# Tuning a minibinder against the copper chaperone PCu(A)C

The target is the copper chaperone PCu(A)C from Pedobacter.

Target sequence: MMKKFFLTVVFILTSGWAYSQQTKRTIDYQYFRNENSYYAYELFKNNDAEKNNQLMINFSVNVNYKKVDKIYIKSKDIEFKMKFKEREETVKTDNPEQKFFPIIFNGDDLVAMKLPCETQIIFKLDNGLQYTLPLNNCNIIEFMKKN

Starting binder: SAIEARLKPLEGELLFLIRLYRRMAQDQGGVFYQRLRRDVRRAMRAVRRLRRENGLPPFEPAQ

Structure prediction before any mutation:
Amino acid sequence: MMKKFFLTVVFILTSGWAYSQQTKRTIDYQYFRNENSYYAYELFKNNDAEKNNQLMINFSVNVNYKKVDKIYIKSKDIEFKMKFKEREETVKTDNPEQKFFPIIFNGDDLVAMKLPCETQIIFKLDNGLQYTLPLNNCNIIEFMKKN
Amino acid sequence: SAIEARLKPLEGELLFLIRLYRRMAQDQGGVFYQRLRRDVRRAMRAVRRLRRENGLPPFEPAQ
Repeated sequence: MMKKFFLTVVFILTSGWAYSQQTKRTIDYQYFRNENSYYAYELFKNNDAEKNNQLMINFSVNVNYKKVDKIYIKSKDIEFKMKFKEREETVKTDNPEQKFFPIIFNGDDLVAMKLPCETQIIFKLDNGLQYTLPLNNCNIIEFMKKN
Repeated sequence: SAIEARLKPLEGELLFLIRLYRRMAQDQGGVFYQRLRRDVRRAMRAVRRLRRENGLPPFEPAQ
């Protein structure tokens, strides 16, 4: 009785681990906190992606919101509006404190901006809040040259 | 209490980072996974320190 339950739990945990290792290649991860918010993005490409230059972002913040409304790339005094779409996400949660917003965009659009390596990405939410994180443009360019 | 008010954001941050850590488990050798791992450890040490300094039991994260 206890042995069967333990084996089932172990199988579930290990199955999730193995599946995750085969689905994506991480390009960057950024995390920051201030007094009231914890926020992060993960930038990646799916392993099954075709030769297209589409890249993906999972954005997360511990506030209540429905969507990311706008994304800007900022270098010094210049902001460039980033074109993006929301991906379909099959996993839903009842916990709004850590909602992942699934983004897809064309990496060629970033290259065309001719930005320096150290830039910033700004996520503007539909609730009026915005969050800024570092973006290493050179990591993206290097990734796209090799892939 | 004043201590609970200080702990709440630190424990919230720790739990947030643990969830991110679990999502990135497939990149165990990557530099970005290592940076997240360090962030988790830093947040954990901050929680442990504040609890110890105030005579509280160690942090036990819920499931």

Every structure and every verdict on binding here comes from computation, not from experiment.

## Trial 1: F16Q and Q26I

What happens with glutamine at position 16 in the binder's first helix and isoleucine at loop position 26?

Result: The modelled interface deteriorates, and the starting design remains the current lead. Phe16 normally nestles among the target's Tyr31, Tyr38, Tyr39, Ser60, Val61 and Gln98, while Gln26 only grazes the target. The variant has no reliable placement. Losing the ring from this tyrosine-rich patch is a plausible cause, though either mutation could contribute.

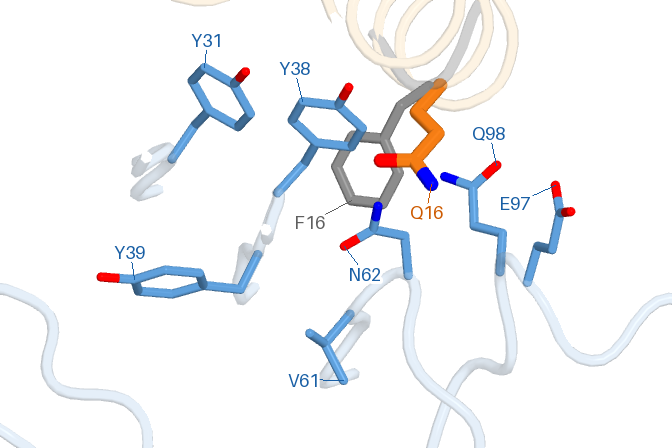
F16Q, laid onto the earlier pose, near the target's Tyr31, Tyr38 and Tyr39, with the old side chain gray, the new one orange and target residues blue. Throughout, dashed lines are the polar contacts of just the one model drawn; the text counts only contacts that most of the models share.

## Trial 2: D39S

Does swapping aspartate for serine in the second helix matter?

Result: The modelled interface is about as good as before, and the current lead stays. Asp39 only brushes the target's Tyr29 and Tyr31, and serine makes no lasting contact. Elsewhere, the binder's Arg23 gains a hydrogen bond to the target's Ser60, while its Arg35 loses a salt bridge to Asp28.

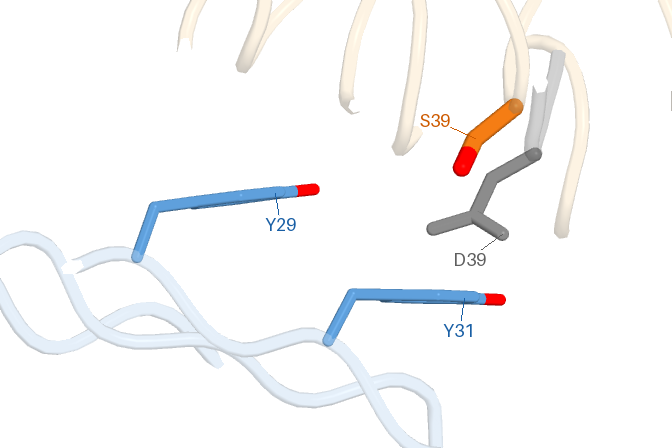
D39S beside the target's Tyr29 and Tyr31.

## Trial 3: L20I, F32M and D39W

How does the binder take one mutation in the first helix and two in the second?

Result: By the model, it is less likely to bind, so all three are dropped. Leu20 rests on the target's Tyr29, and Phe32 lies along the strand from Thr26 to Tyr29. Both change shape as bulky tryptophan replaces Asp39. No dependable pose emerges, and the blame cannot be divided.

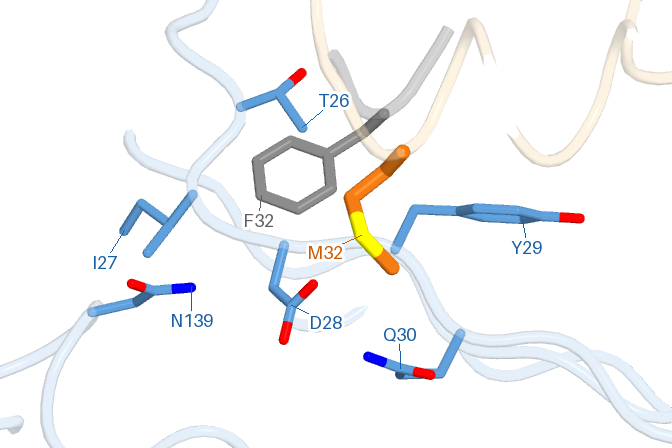
F32M, laid onto the earlier pose, along the target's Thr26 to Gln30.

## Trial 4: E13F, L17K and L36M

What about phenylalanine and lysine in the first helix, with methionine in the second?

Result: The modelled interface deteriorates, and the current lead stands. Glu13 forms a hydrogen bond with the target's Tyr31 and a salt bridge with Arg33, neither of which a phenylalanine side chain can make. Leu17 and Leu36 cover the target's Tyr31 and Tyr29, respectively. With all three changed, the model cannot place the binder with confidence.

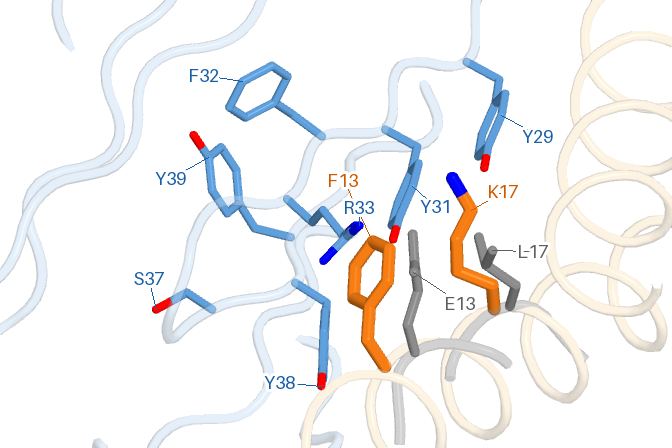
E13F and L17K, laid onto the earlier pose, near the target's Tyr29, Tyr31 and Arg33.

## Trial 5: L17E and R23Q

What follows from putting glutamate and glutamine in the first helix?

Result: This variant is less likely to bind, by the model, and is set aside. Leu17 lies against the target's Tyr31 and Arg23 against Phe100, but the variant finds no convincing pose. A charge may suit the tyrosine face less well than leucine does, although R23Q could also be responsible.

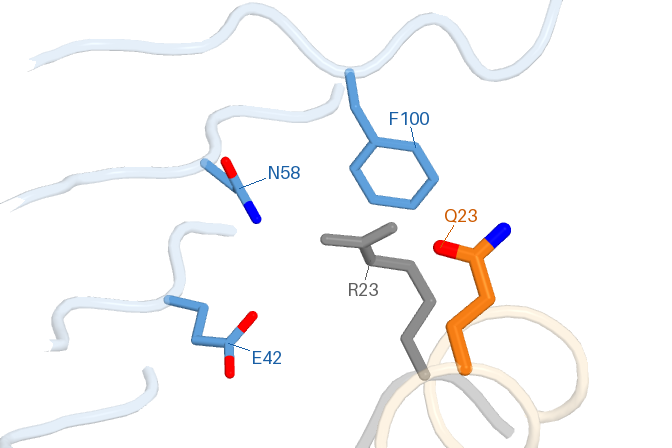
R23Q, laid onto the earlier pose, near the target's Glu42, Asn58 and Phe100.

## Trial 6: F16N

How does asparagine alone fare at binder position 16?

Result: The modelled interface deteriorates, so Phe16 stays. The binder's position becomes uncertain, as it does with glutamine in trial 1. A small polar amide probably cannot replace the broad nonpolar surface that phenylalanine offers the target's Tyr31, Tyr38, Tyr39 and Val61.

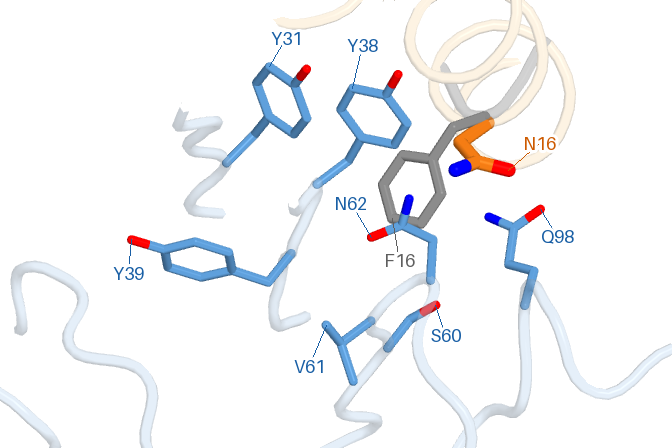
F16N, laid onto the earlier pose, among the target's Tyr31, Tyr38, Tyr39 and Val61.

## Trial 7: F16L

And how does leucine fare there?

Result: The modelled interface holds roughly steady, and the current lead is kept. The binder shifts, with Leu16 leaving the tyrosines to touch the target's Ala40, Gln98 and Phe100. The binder's Arg19 gains a salt bridge to Glu42, while its Arg23 loses contact with Phe100. Taken with the amide variants, this suggests that hydrophobic character matters more here than a ring.

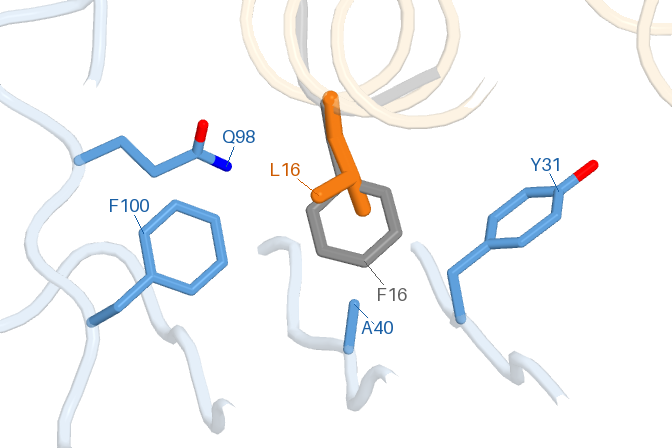
F16L, with the old binder laid onto the new pose, near the target's Ala40, Gln98 and Phe100.

## Trial 8: E13K

What does reversing the charge at binder position 13 do?

Result: The model judges the binder less likely to bind, and Glu13 is retained. Glutamate pairs with the target's Arg33 and touches Tyr31 and Tyr38, whereas the lysine variant has no trustworthy pose. Lysine, like phenylalanine earlier, cannot form that salt bridge, and it may also repel the arginine.

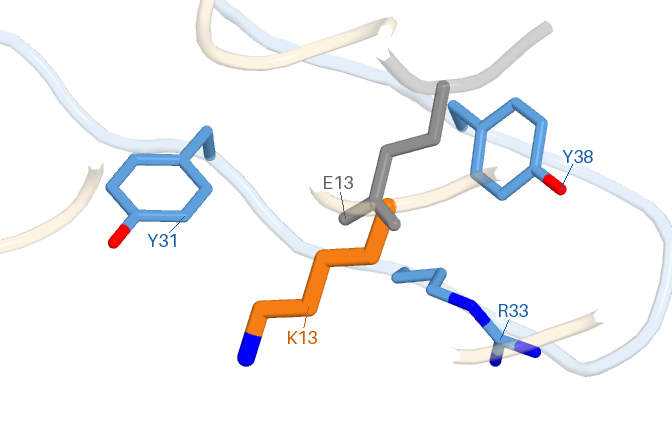
E13K beside the target's Tyr31, Arg33 and Tyr38.

## Trial 9: L17Y and Q26D

What if the first helix receives a tyrosine and the loop an aspartate?

Result: The modelled interface deteriorates, and neither mutation is kept. Leu17's contact with the target's Tyr31 and Gln26's faint touch on Gln21 and Lys24 give way to an unresolved placement. Leucine may fit position 17 better than larger or charged residues, but every replacement so far comes with other mutations.

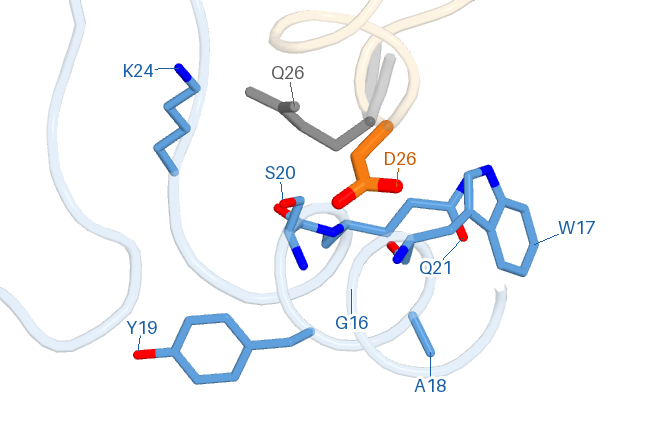
Q26D, laid onto the earlier pose, near the target's Gln21 and Lys24.

## Trial 10: R19D

How does the first helix respond when arginine becomes aspartate?

Result: The modelled interface improves, and R19D enters the current lead. Arg19 leans on the target's Gln98; the shorter Asp19 instead hydrogen-bonds to Thr93 in a target loop. The pose shifts, bringing the binder's Pro9 and Leu10 against the target's Arg33 but costing Glu13 its hydrogen bond to Tyr31. The new bond and placement apparently outweigh that loss and the like charge of the target's nearby Asp94.

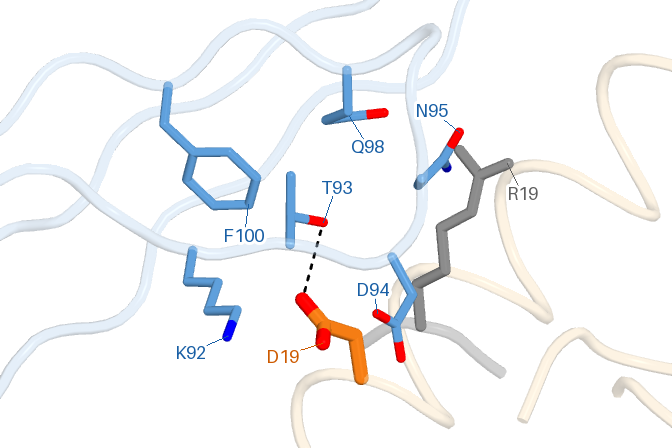
R19D beside the target's Thr93, Asp94 and Gln98.

## Trial 11: G12R

What comes of replacing a first-helix glycine with arginine?

Result: By the model, the variant is less likely to bind, so Gly12 remains. Glycine scarcely meets the target's Tyr38 and Asn95, while arginine presses on Tyr38 and forms a salt bridge with Glu97. These contacts look favorable and do not explain the decline.

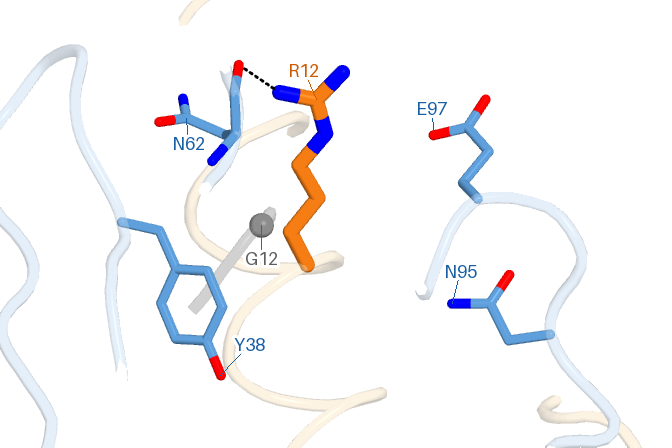
G12R near the target's Tyr38, Asn95 and Glu97.

## Trial 12: D39F

How does phenylalanine do at position 39 in the second helix?

Result: The modelled interface deteriorates sharply, and the mutation is discarded. In the current lead, Asp39 hydrogen-bonds to the target's Tyr29 and rests against Tyr31. Phenylalanine removes that bonding group and adds bulk, and the model no longer settles on a pose.

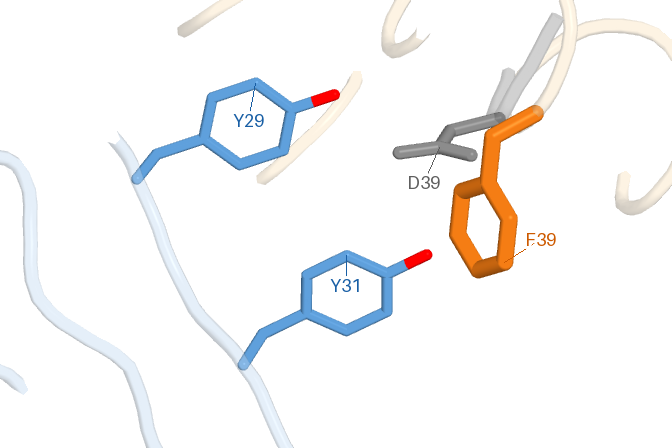
D39F, laid onto the earlier pose, beside the target's Tyr29 and Tyr31.

## Trial 13: D39I

What about isoleucine at the same position?

Result: This binder is far less likely to bind, by the model, and Asp39 stays. Isoleucine cannot hydrogen-bond to the target's Tyr29 either, and the placement is again uncertain. Since serine is tolerated in the starting design, the site seems to prefer small polar side chains to bulky hydrophobic ones.

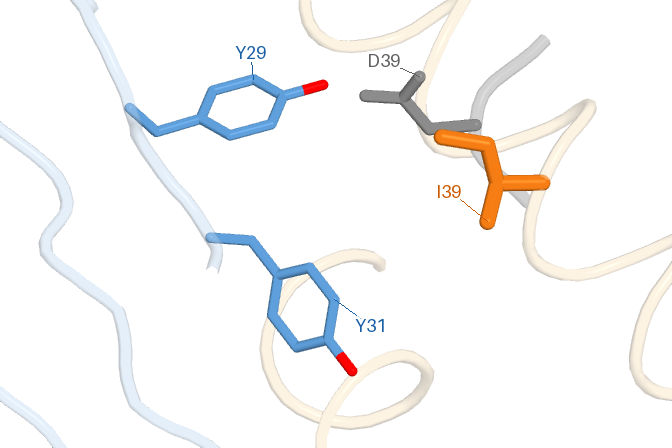
D39I beside the target's Tyr29 and Tyr31.

## Trial 14: P9F and F32A

What happens when the first helix gains a phenylalanine and the second loses one?

Result: The modelled interface improves, and both mutations join the current lead. Pro9 touches the target's Arg33 and Glu35; Phe9 keeps these and extends across Asn36, Ser37 and Tyr38. Ala32 meets the target's Asp28 and Tyr29, where Phe32 meets Ile27 and Asp28. The pose shifts, and the binder's Glu13 regains its hydrogen bond to Tyr31. The ring's wider coverage may help, but neither mutation is tested alone.

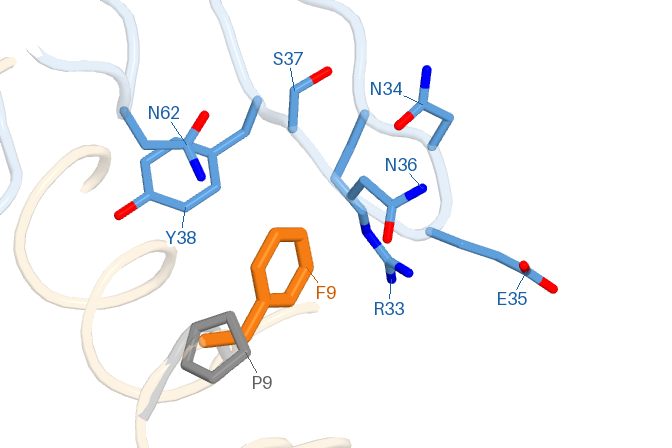
P9F, with the old binder laid onto the new pose, along the target's Arg33 to Tyr38.

## Trial 15: M44L

Does trading methionine for leucine in the second helix make a difference?

Result: The modelled interface is essentially unchanged, and the current lead keeps Met44. Neither side chain holds a steady contact with the target, which probably explains why this conservative swap matters so little.

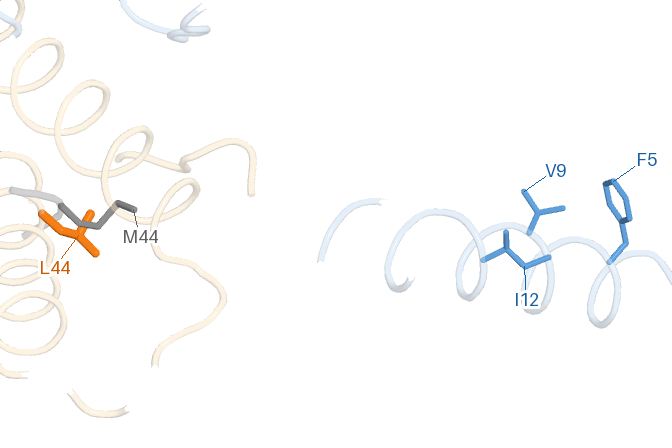
M44L with the target's Phe5, Val9 and Ile12.

## Trial 16: L20I, M24L and R41E

What do two hydrophobic swaps in the first helix and a charge reversal in the second bring?

Result: The binder is more likely to bind, by the model, and all three carry forward. Ile20 keeps leucine's contact with the target's Tyr29 and adds Glu42. Leu24 retains methionine's contact with Thr26 but gives up Tyr29. Position 41 stays clear of the target. The binder's Phe16 gains contact with Tyr39, while its Lys8 loses a salt bridge to Glu97. A better hydrophobic fit is possible, though no single mutation can claim the credit.

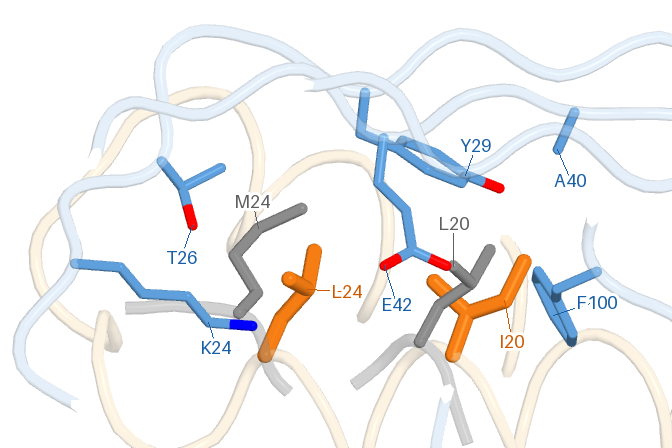
M24L and L20I near the target's Thr26, Tyr29 and Glu42.

## Trial 17: F9Y, E13F and R35K

How do two aromatic substitutions in the first helix combine with lysine in the second?

Result: The modelled interface deteriorates greatly, leaving the current lead in place. Tyr9 gains a hydrogen bond to the backbone of the target's Asn34 but leaves Arg33 and Glu35. Phe13 still touches Tyr31, Arg33 and Tyr38, without glutamate's hydrogen bond or salt bridge. Lys35 loses arginine's salt bridge to Asp28 and its bond to the Tyr29 backbone. The pose shifts, and the binder's Asp19 lets go of Thr93. Together, these polar losses probably outweigh the gains.

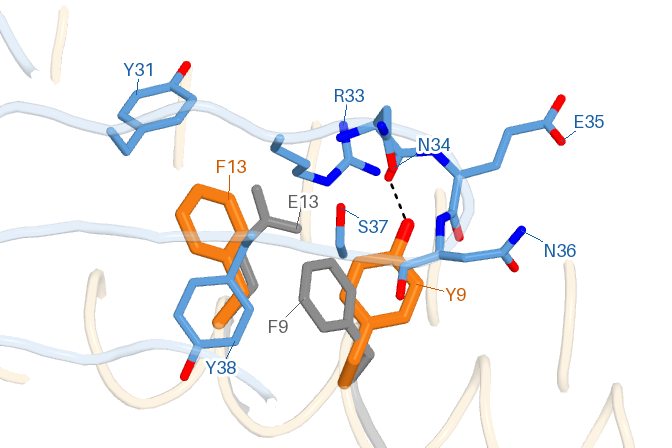
F9Y and E13F, with the old binder laid onto the new pose, near the target's Tyr31, Arg33, Asn34 and Tyr38.

## Trial 18: Y21K

What does lysine do in place of the first helix's Tyr21?

Result: The modelled interface improves, and Y21K joins the current lead. Neither residue makes a lasting target contact. The binder's Leu24 gains contact with the target's Glu42, and its Ala32 loses Tyr29. These small changes do not clearly explain the gain, which may be indirect.

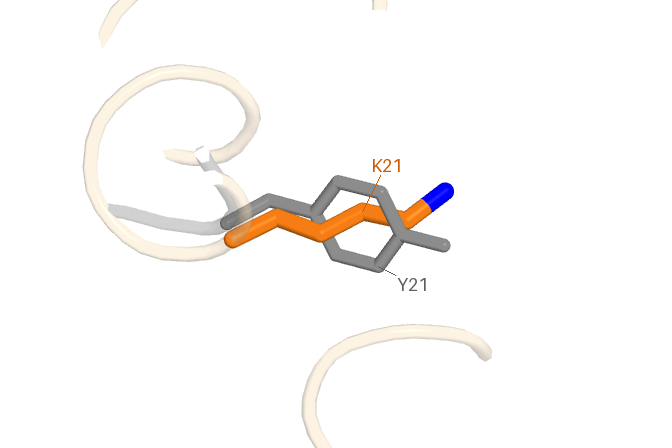
Y21K, with no target residue close enough to be drawn.

## The final design

The best design carries P9F, R19D, L20I, Y21K, M24L, F32A and R41E. Its interface is confidently modelled, and it is predicted to be far more likely to bind than the starting design.

Final binder: SAIEARLKFLEGELLFLIDIKRRLAQDQGGVAYQRLRRDVERAMRAVRRLRRENGLPPFEPAQ

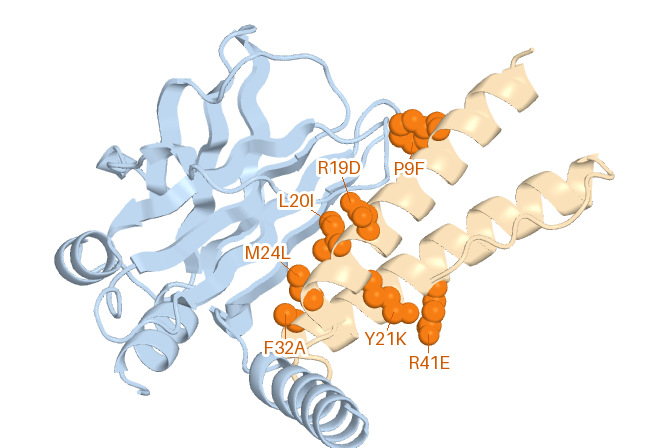
The whole final complex, with the target pale blue, the binder pale orange and side chains that differ from the start as orange spheres.

## What this target wants from a binder

The predictions favor a hydrophobic first-helix face against the target's tyrosine-rich strands. At its center is Phe16, contacting the target's Tyr31, Tyr38 and Tyr39; leucine is tolerated there in the starting design. The binder's Leu17, Ile20 and Leu24 extend this face, Phe9 covers the target's Arg33 and Glu35 to Tyr38, and Leu36 on the second helix rests on Tyr29. Support for these flanking choices comes from contacts and combined mutations.

The predictions also favor well-placed polar partners: Glu13 for the target's Arg33 and Tyr31, Asp19 for Thr93, and a small polar residue such as Asp39 for Tyr29. In the final model, the binder's Arg22, Arg23 and Arg35 pair with the target's Asp94, Glu42 and Asp28, respectively, and its Asp27 hydrogen-bonds to Thr26.

They disfavor polar amides at binder position 16, lysine at 13, arginine at 12 and bulky hydrophobic residues at 39. Variants with phenylalanine at 13 or without leucine at 17 also do worse in the model, though always alongside other mutations.